How does a small protein grip a helical surface on which greasy and polar side chains are mixed together? Leucines, a methionine and a tryptophan offer hydrophobic surface to cover, but among them lie glutamines and a glutamate, which are costly to bury without hydrogen-bonding partners. That is the problem posed by this site on a Pseudomonas integrating conjugative element protein of the TIGR03757 family.

The target sequence, possibly one domain of the protein: MLPSRTYCFRSKRSLLGFLGLVMAAQITLAHAETWVITDRNHPVQTSAHVRLILLDEQERLETKLSEGLPANQQQAITIMQQRLKSADAQRLQRDLALAQQNLVDAWSIGVTKVPAVVVDRTFVVYGEPNVLAAEQRIAQWRAAAHHQDEAGQGDIP

The starting binder, a 65-residue miniprotein: MKEKILKLLKKGESKKAAKELIKEIKNSKKSKKTKILLQALAEVAETMSNEQLFFIILFRFFFKN

Backbone model:
Amino acid sequence: MLPSRTYCFRSKRSLLGFLGLVMAAQITLAHAETWVITDRNHPVQTSAHVRLILLDEQERLETKLSEGLPANQQQAITIMQQRLKSADAQRLQRDLALAQQNLVDAWSIGVTKVPAVVVDRTFVVYGEPNVLAAEQRIAQWRAAAHHQDEAGQGDIP
Amino acid sequence: MKEKILKLLKKGESKKAAKELIKEIKNSKKSKKTKILLQALAEVAETMSNEQLFFIILFRFFFKN
């Protein structure tokens, strides 16, 4: 007689609506991903929308950590123990982990020289220190390749 | 060698894993300065039970010559 009072449709529909909204938001978040892979000897004009990968950052951090270490190994261990208890130790460890991950990611792309601007881990422009100009060149290549694919067969340059 | 170290870490044998890594560093062809740095870092990572730092050193040693 009163099955409609037991349905709790608003609760289920709210859950289904919330889940559907989350799924739709994830589907619509597709956008170009730009990495700048370089080092301090090849500066690039960057902006907040790019991931900057500095290939010399891990070596820089290692040099910084090794400053003032004596050749005597036991003394070096003692100094490093105090150095890594410092207030800066957490920041240095984060920076080392990030630098290491950046090297792995650059290696996975297979870049052969710097500077490199990489879009969607696939399209690469070398030797262009202006990231917006590099992105425009990549967009032009993608548009040309798209026209070839619509006409049948096309390769991305 | 790296498989042995990784196996020890999975078992929670971080002290033994650190000792094995230190052996590998000492026997490596890396420069003396690099060996001093990496040995010091590996010893401190074990002493402080800092697994994240230990993995950073492990990967640095084997990934980048």
């Amino acid at each position: 007689m009163l099955p409609s009072r037991t349905y709790c449709f608003r609760s289920k529909r709210s859950l289904l609506g919330f889940l559907g909204l989350v799924m739709a938001a994830q589907i619509t978040l597709a956008h170009a991903e730009t990495w700048v892979i370089t080092d301090r000897n090849h500066p690039v004009q960057t902006s907040a929308h790019v991931r900057l990968i500095l290939l010399d950052e891990q070596e820089r951090l290692e040099t910084k950590l090794s400053e003032g270490l004596p050749a005597n190994q036991q003394q070096a261990i003692t100094i490093m123990q105090q150095r890594l208890k410092s207030a800066d130790a957490q920041r240095l460890q984060r920076d080392l982990a990030l630098a290491q991950q950046n090297l792995v990611d650059a290696w996975s792309i297979g870049v052969t020289k710097v500077p490199a601007v990489v879009v969607d881990r696939t399209f690469v422009v070398y030797g262009e220190p202006n990231v917006l100009a590099a992105e425009q060149r990549i967009a032009q290549w993608r548009a040309a390749a798209h026209h070839q694919d619509e006409a049948g067969q096309g390769d991305i340059p | 060698m790296k498989e042995k170290i990784l196996k020890l870490l999975k078992k929670g044998e971080s002290k033994k894993a650190a000792k094995e890594l230190i052996k590998e560093i000492k026997n490596s062809k890396k420069s003396k300065k690099t060996k001093i740095l990496l040995q010091a870092l590996a010893e401190v990572a074990e002493t402080m039970s800092n697994e994240q730092l230990f993995f950073i050193i492990l990967f640095r040693f084997f990934f980048k010559n």

The binder meets the target through its third and fourth helices. Each step alters the working design, the best so far, and is compared with it. All structures and changes in binding here come from computation, not experiment.

## Step 1: A charge at 37

What happens if we change leucine 37 to arginine? This third-helix leucine rests against the target's Glu62 and Ser66. Computed binding goes down sharply, and the binder has no reliable placement. Although arginine might pair with a glutamate, the spot probably suits a compact hydrophobic side chain better.

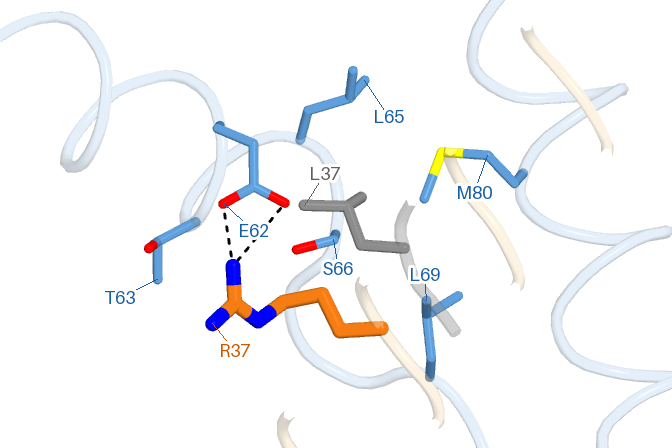
Leucine 37 to arginine near the target's Glu62, Leu65 and Ser66, with the old side chain gray, the new one orange and target residues blue. Throughout, dashed lines are the polar contacts of just the one model drawn; some don't hold up in repeat predictions, and the text doesn't count them.

## Step 2: One base for another

Does lysine 35 to arginine matter, when this third-helix residue only grazes the target's Gln73? The variant scores below the working design. Arg35 makes no lasting contact, and so small a difference does not readily explain the drop.

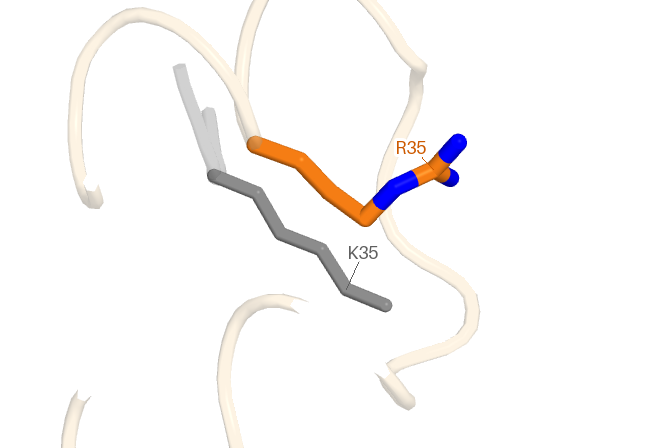
Lysine 35 to arginine, with no target residue near enough to draw.

## Step 3: A ring at 41

How does leucine 41 to phenylalanine fare? The leucine, also in the third helix, nestles against the target's Leu65 and Met80. The modelled interaction gets much weaker, and the docking becomes uncertain. Both side chains are hydrophobic, so shape is the likely issue: a flat ring may not fit where a branched chain does.

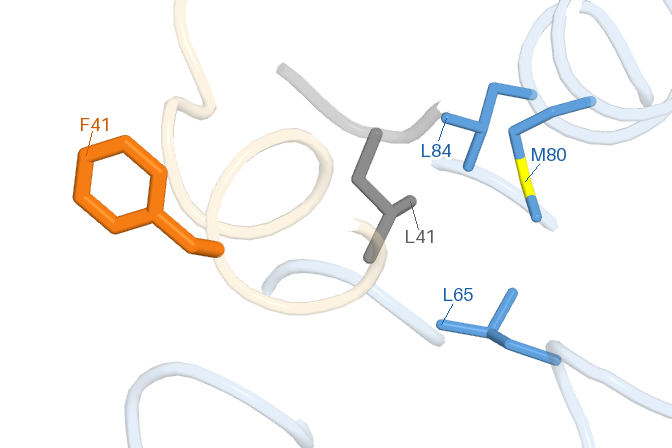
Leucine 41 to phenylalanine, overlaid on the earlier pose beside the target's Leu65, Met80 and Leu84.

## Step 4: Along the third helix

What about isoleucine 36 to threonine, leucine 41 to tryptophan and valine 44 to leucine together? Ile36 touches the target's Ala71 and Gln73, Leu41 its Leu65 and Met80, and Val44 its Met80, Gln81 and Leu84. The trio is predicted to diminish binding greatly, leaving no dependable arrangement. Crowding around the target's Met80 is plausible, but no single replacement can be blamed.

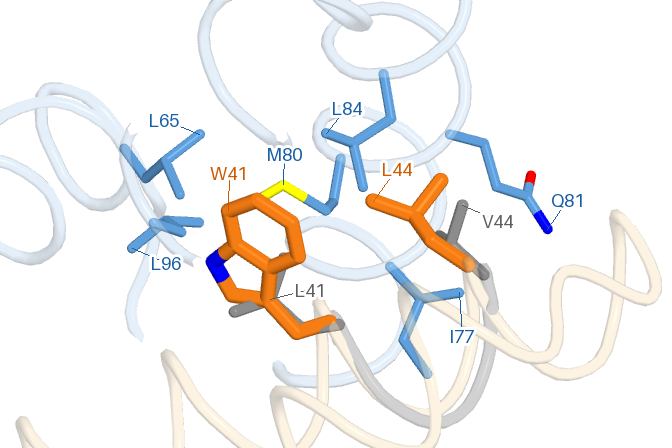
Leucine 41 to tryptophan and valine 44 to leucine, set on the earlier pose near the target's Leu65, Met80 and Leu84.

## Step 5: Amide, glycine and valine

Suppose we combine leucine 37 to glutamine, glutamine 39 to glycine and methionine 48 to valine: which way does the prediction move? Leu37 meets the target's Glu62 and Ser66, Gln39 lies against its Gln73, and Met48 has no regular partner. The result scores far below the working design, with its position unresolved. Lost hydrophobic surface at 37 and a helix-loosening glycine could both contribute.

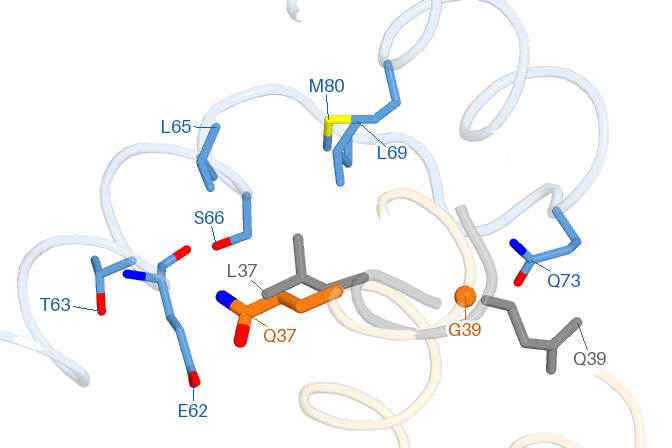
Leucine 37 to glutamine and glutamine 39 to glycine, superposed on the earlier pose near the target's Glu62, Ser66 and Gln73.

## Step 6: Across both helices

What follows from glutamate 43 to leucine, glutamine 52 to methionine and phenylalanine 55 to asparagine? Glu43 leans on the target's Ile77, while Gln52 and Phe55, in the fourth helix, just brush its Ala97 and Gln100 respectively. Computed binding goes down. The complex is too uncertain for new contacts to be read, and the cause stays open.

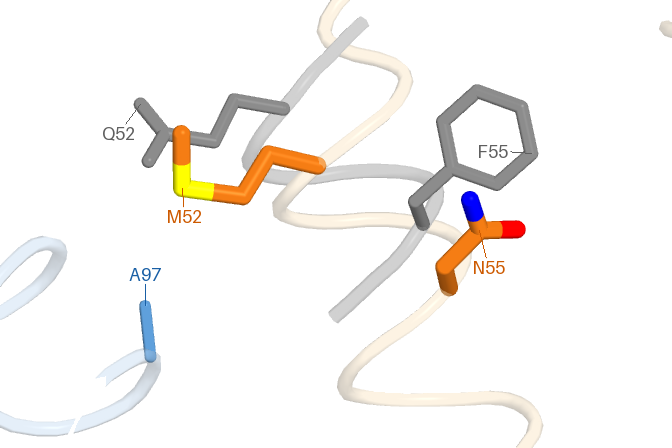
Glutamine 52 to methionine and phenylalanine 55 to asparagine, with the target's Ala97.

## Step 7: Positions 37 and 63

How does leucine 37 to arginine behave alongside phenylalanine 63 to asparagine? Leu37 contacts the target's Glu62 and Ser66, and Phe63, late in the fourth helix, its Trp107. The modelled interaction gets weaker. Arg37 touches the target's Thr63 and hydrogen-bonds to Ser66, while Asn63 stays against Trp107. The binder's Leu41, Val44 and Leu53 gain contacts, but its Ala40 leaves the target's Met80, suggesting that the third helix shifts to accommodate arginine.

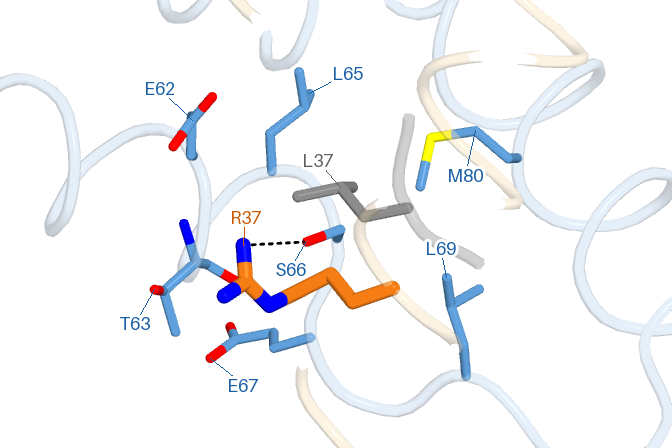
Leucine 37 to arginine among the target's Glu62, Thr63, Leu65 and Ser66.

## Step 8: A ring at 36

What does isoleucine 36 to phenylalanine do? Ile36 sits against the target's Ala71 and Gln73, and its backbone hydrogen-bonds to that glutamine. This replacement is predicted to diminish binding severely, and no trustworthy complex emerges. The ring may be too bulky to let the backbone approach the target's loop.

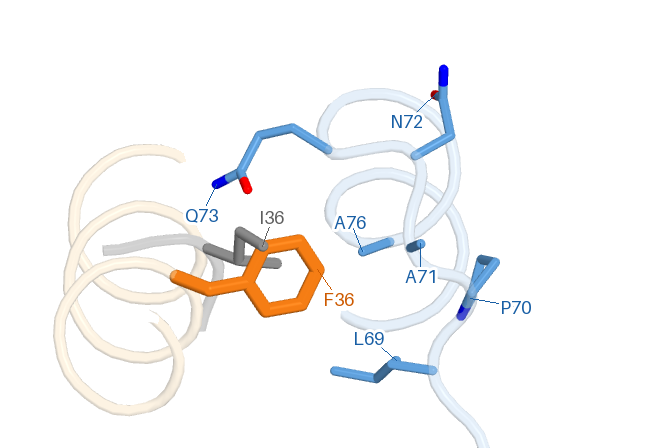
Isoleucine 36 to phenylalanine beside the target's Pro70, Ala71 and Gln73.

## Step 9: Methionine, proline and leucine

Where do leucine 41 to methionine, glutamate 43 to proline and phenylalanine 59 to leucine take us? Leu41 touches the target's Leu65 and Met80, Glu43 its Ile77, and Phe59, in the fourth helix, its Gln100 and Val104. Computed binding goes down steeply, with no clear binding mode. Proline, which interrupts a helix's backbone hydrogen bonds, is a natural suspect, though the other replacements may share the blame.

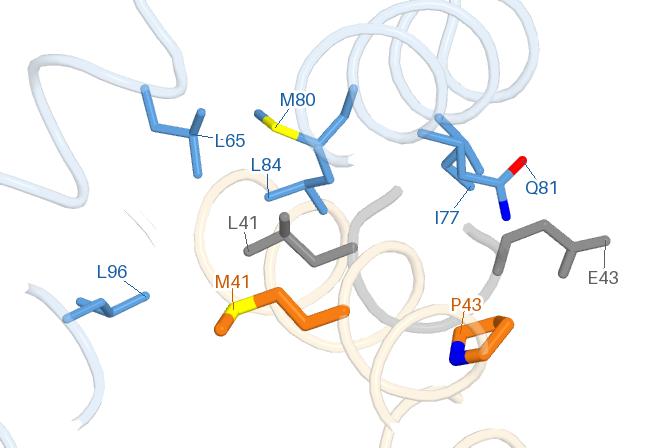
Leucine 41 to methionine and glutamate 43 to proline near the target's Leu65, Ile77 and Met80.

## Step 10: Position 63 alone

What is the effect of phenylalanine 63 to asparagine by itself? The ring lies against the target's Trp107. This variant scores above the working design and takes its place. Asn63 holds no steady contact, while the binder's Leu53 now reaches the target's Leu84. Perhaps shedding the ring lets the fourth helix settle differently. The comparison also points to arginine as the liability in step 7.

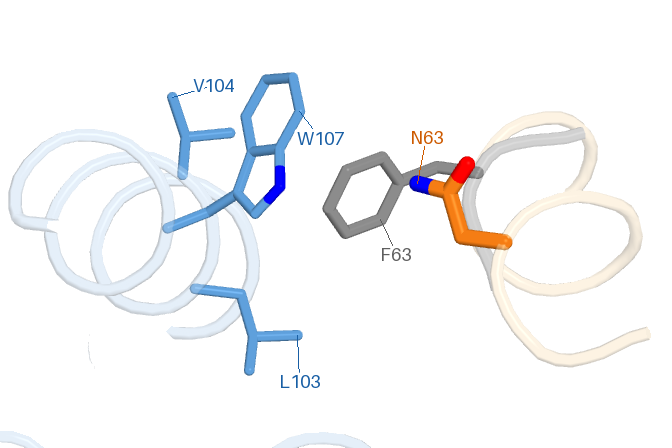
Phenylalanine 63 to asparagine near the target's Leu103, Val104 and Trp107.

## Step 11: Redistributing bulk

What if we make alanine 40 to glycine, methionine 48 to phenylalanine and phenylalanine 59 to tryptophan? In the working design, Ala40 fits against the target's Ala76, Ile77 and Met80, Met48 reaches its Leu84, and Phe59 its Gln100. The modelled interaction gets far weaker, and the binder's location is in doubt. Glycine could leave a cavity and the larger rings could clash, but these effects cannot be separated.

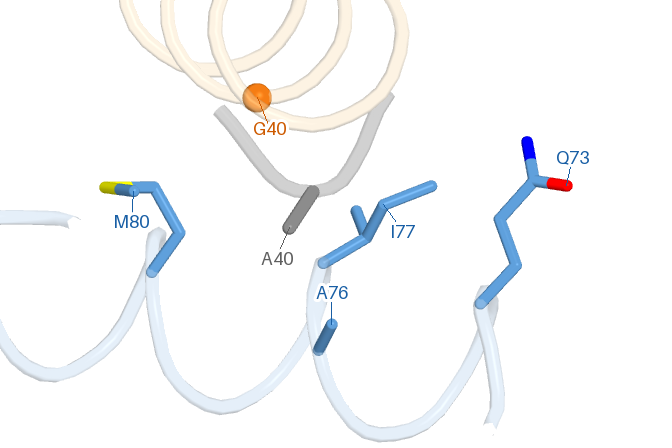
Alanine 40 to glycine, facing the target's Ala76, Ile77 and Met80.

## Step 12: Rearranging charges

How do glutamate 51 to arginine, glutamine 52 to glutamate and lysine 64 to leucine work out? Glu51, in the fourth helix, and Lys64, in the tail beyond it, have no consistent target partners, and Gln52 skims the target's Gln93. The combination is predicted to boost binding, so all three are kept. Glu52 hydrogen-bonds to the target's Gln93, Leu64 meets its Leu103, and Arg51 stays free. Either new contact might help, with the leucine extending hydrophobic coverage.

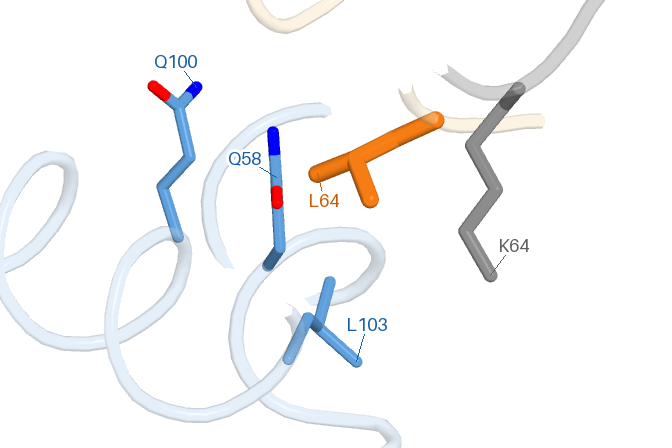
Lysine 64 to leucine near the target's Gln58, Gln100 and Leu103, with the old binder overlaid on the new pose.

## Step 13: Position 55 alone

What comes of phenylalanine 55 to asparagine on its own, where the ring only glances off the target's Gln100? Computed binding goes up, and the replacement joins the working design. Asn55 makes the same faint contact, so the interface offers no explanation. A polar residue may simply suit this marginal position. Its presence in step 6, on a different background, shows how a group can hide one member's worth.

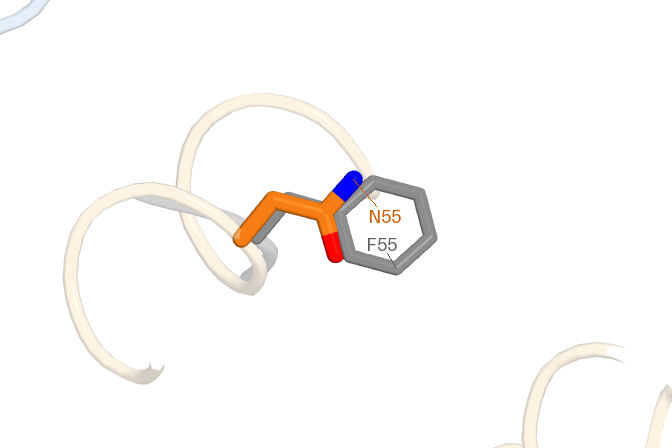
Phenylalanine 55 to asparagine, with no target residue within drawing range.

## Step 14: Position 37 in a new setting

How does the current binder respond to leucine 37 to arginine? Leu37 now lies against the target's Glu62 and Leu65. The variant scores far below the working design. Arg37 hydrogen-bonds to the target's Ser66, and Val44 picks up its Ile77. However, Ile36 loses the backbone bond to the target's Gln73, and Ala40 parts from its Ile77 and Met80. One new hydrogen bond apparently cannot pay for unseating the helix.

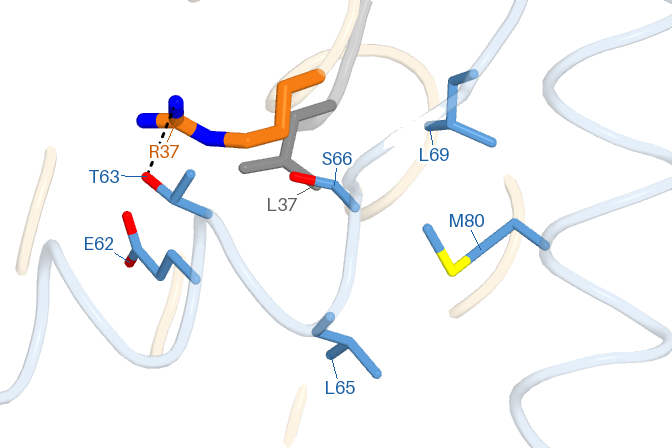
Leucine 37 to arginine beside the target's Glu62, Leu65, Ser66 and Leu69.

## Step 15: Two smaller side chains

What do methionine 48 to threonine and phenylalanine 61 to valine bring? Met48 touches the target's Leu84, while Phe61, in the fourth helix, has no stable partner. The modelled interaction gets stronger, and both are carried forward. Neither new residue keeps a target contact. Yet Leu37 adds the target's Ser66 and Leu69, and Ile56 adds its Gln93, although Glu52 loses its hydrogen bond there. The benefit is probably indirect, with the smaller pair letting the helices resettle.

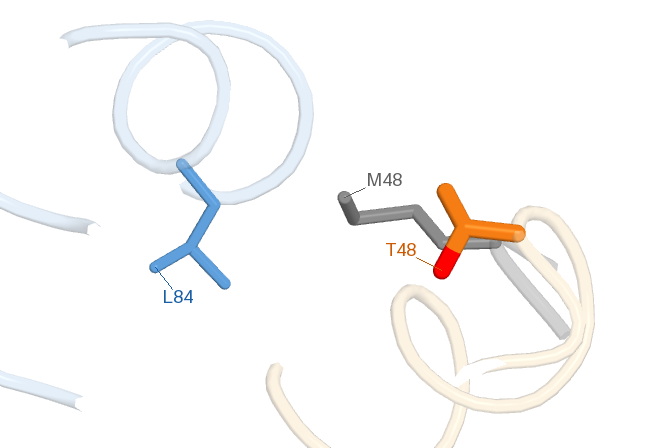
Methionine 48 to threonine, with the target's Leu84.

## Step 16: Removing an acid

What does glutamate 43 to valine achieve, given that Glu43 rests on the target's Ile77? Computed binding is essentially unchanged, and the working design keeps glutamate. Val43 touches the same isoleucine. Glutamate's hydrocarbon stem presumably already supplies what this contact needs.

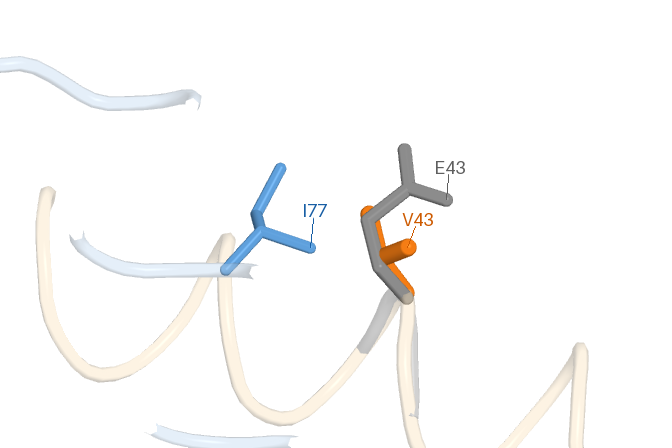
Glutamate 43 to valine next to the target's Ile77.

## Step 17: Two leucines

What should we expect from leucine 37 to glutamate with leucine 41 to proline? Leu37 now spans the target's Glu62, Leu65, Ser66 and Leu69, and Leu41 covers its Leu65 and Met80. The pair is predicted to diminish binding drastically, and the binder cannot be placed with any certainty. The acid may repel the target's Glu62, proline may kink the helix, and both give up hydrophobic surface.

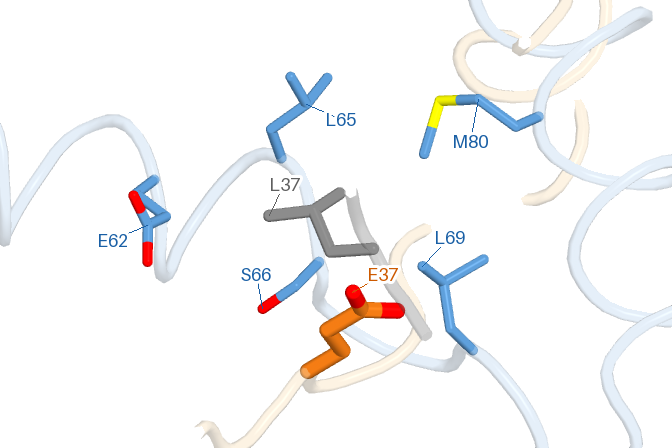
Leucine 37 to glutamate, mapped onto the earlier pose near the target's Glu62, Leu65 and Leu69.

## Step 18: A hydroxyl at 40

What difference does alanine 40 to serine make? The alanine is tucked against the target's Ala76, Ile77 and Met80. The variant scores about level with the working design, so alanine stays. Ser40 keeps the same neighbours, probably because it is nearly as small.

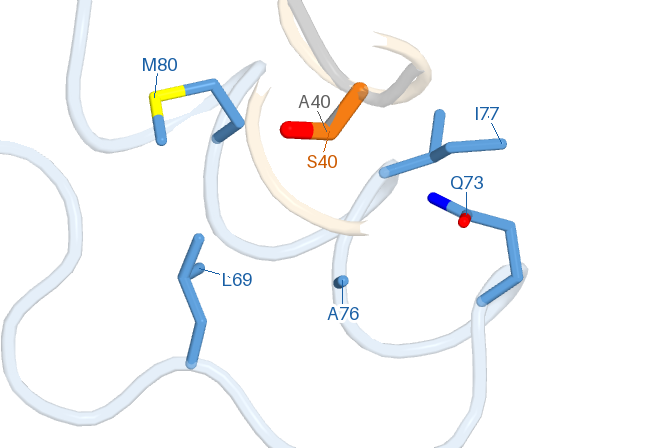
Alanine 40 to serine among the target's Ala76, Ile77 and Met80.

## What this target asks of a binder

The best design overall is the one from step 15: MKEKILKLLKKGESKKAAKELIKEIKNSKKSKKTKILLQALAEVAETTSNRELFNIILFRVFNLN

It carries Thr48, Arg51, Glu52, Asn55, Val61, Asn63 and Leu64. It scores far above the starting binder, and its interface is modelled with confidence.

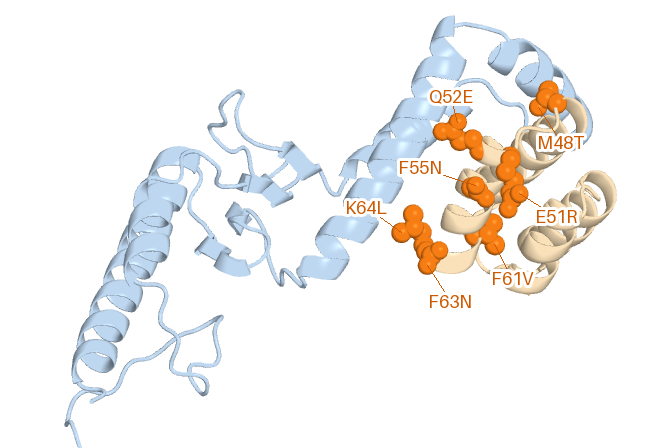
The final complex, with the target pale blue, the binder pale orange and side chains that differ from the start as orange spheres.

On the third helix, the predictions favor closely fitted aliphatic side chains. Ile36 meets the target's Ala71 and bonds through its backbone to Gln73. Leu37 and Leu41 share the target's Leu65, and Leu41 and Val44 share its Met80. Position 40 suits a small residue, alanine or serine, while 43 accepts glutamate or valine.

On the fourth helix, Leu53 and Ile56 cover the target's stretch from Gln93 to Ala97, Phe59 lies across its Gln100, Leu103, Val104 and Trp107, and Arg60 forms a salt bridge with its Glu62. None of these is varied alone, so their roles are inferred from contacts. Just beyond, Leu64 reaches the target's Gln58, Leu103 and Trp107, and Asn63 also touches that tryptophan in the final model.

At the margins, the predictions favor less bulk: asparagine at 55 and 63, and threonine at 48 together with valine at 61. They disfavor arginine at 35 or 37 and phenylalanine at 36 or 41. Glycine or proline in the third helix also looks risky, though each is tried only alongside other replacements.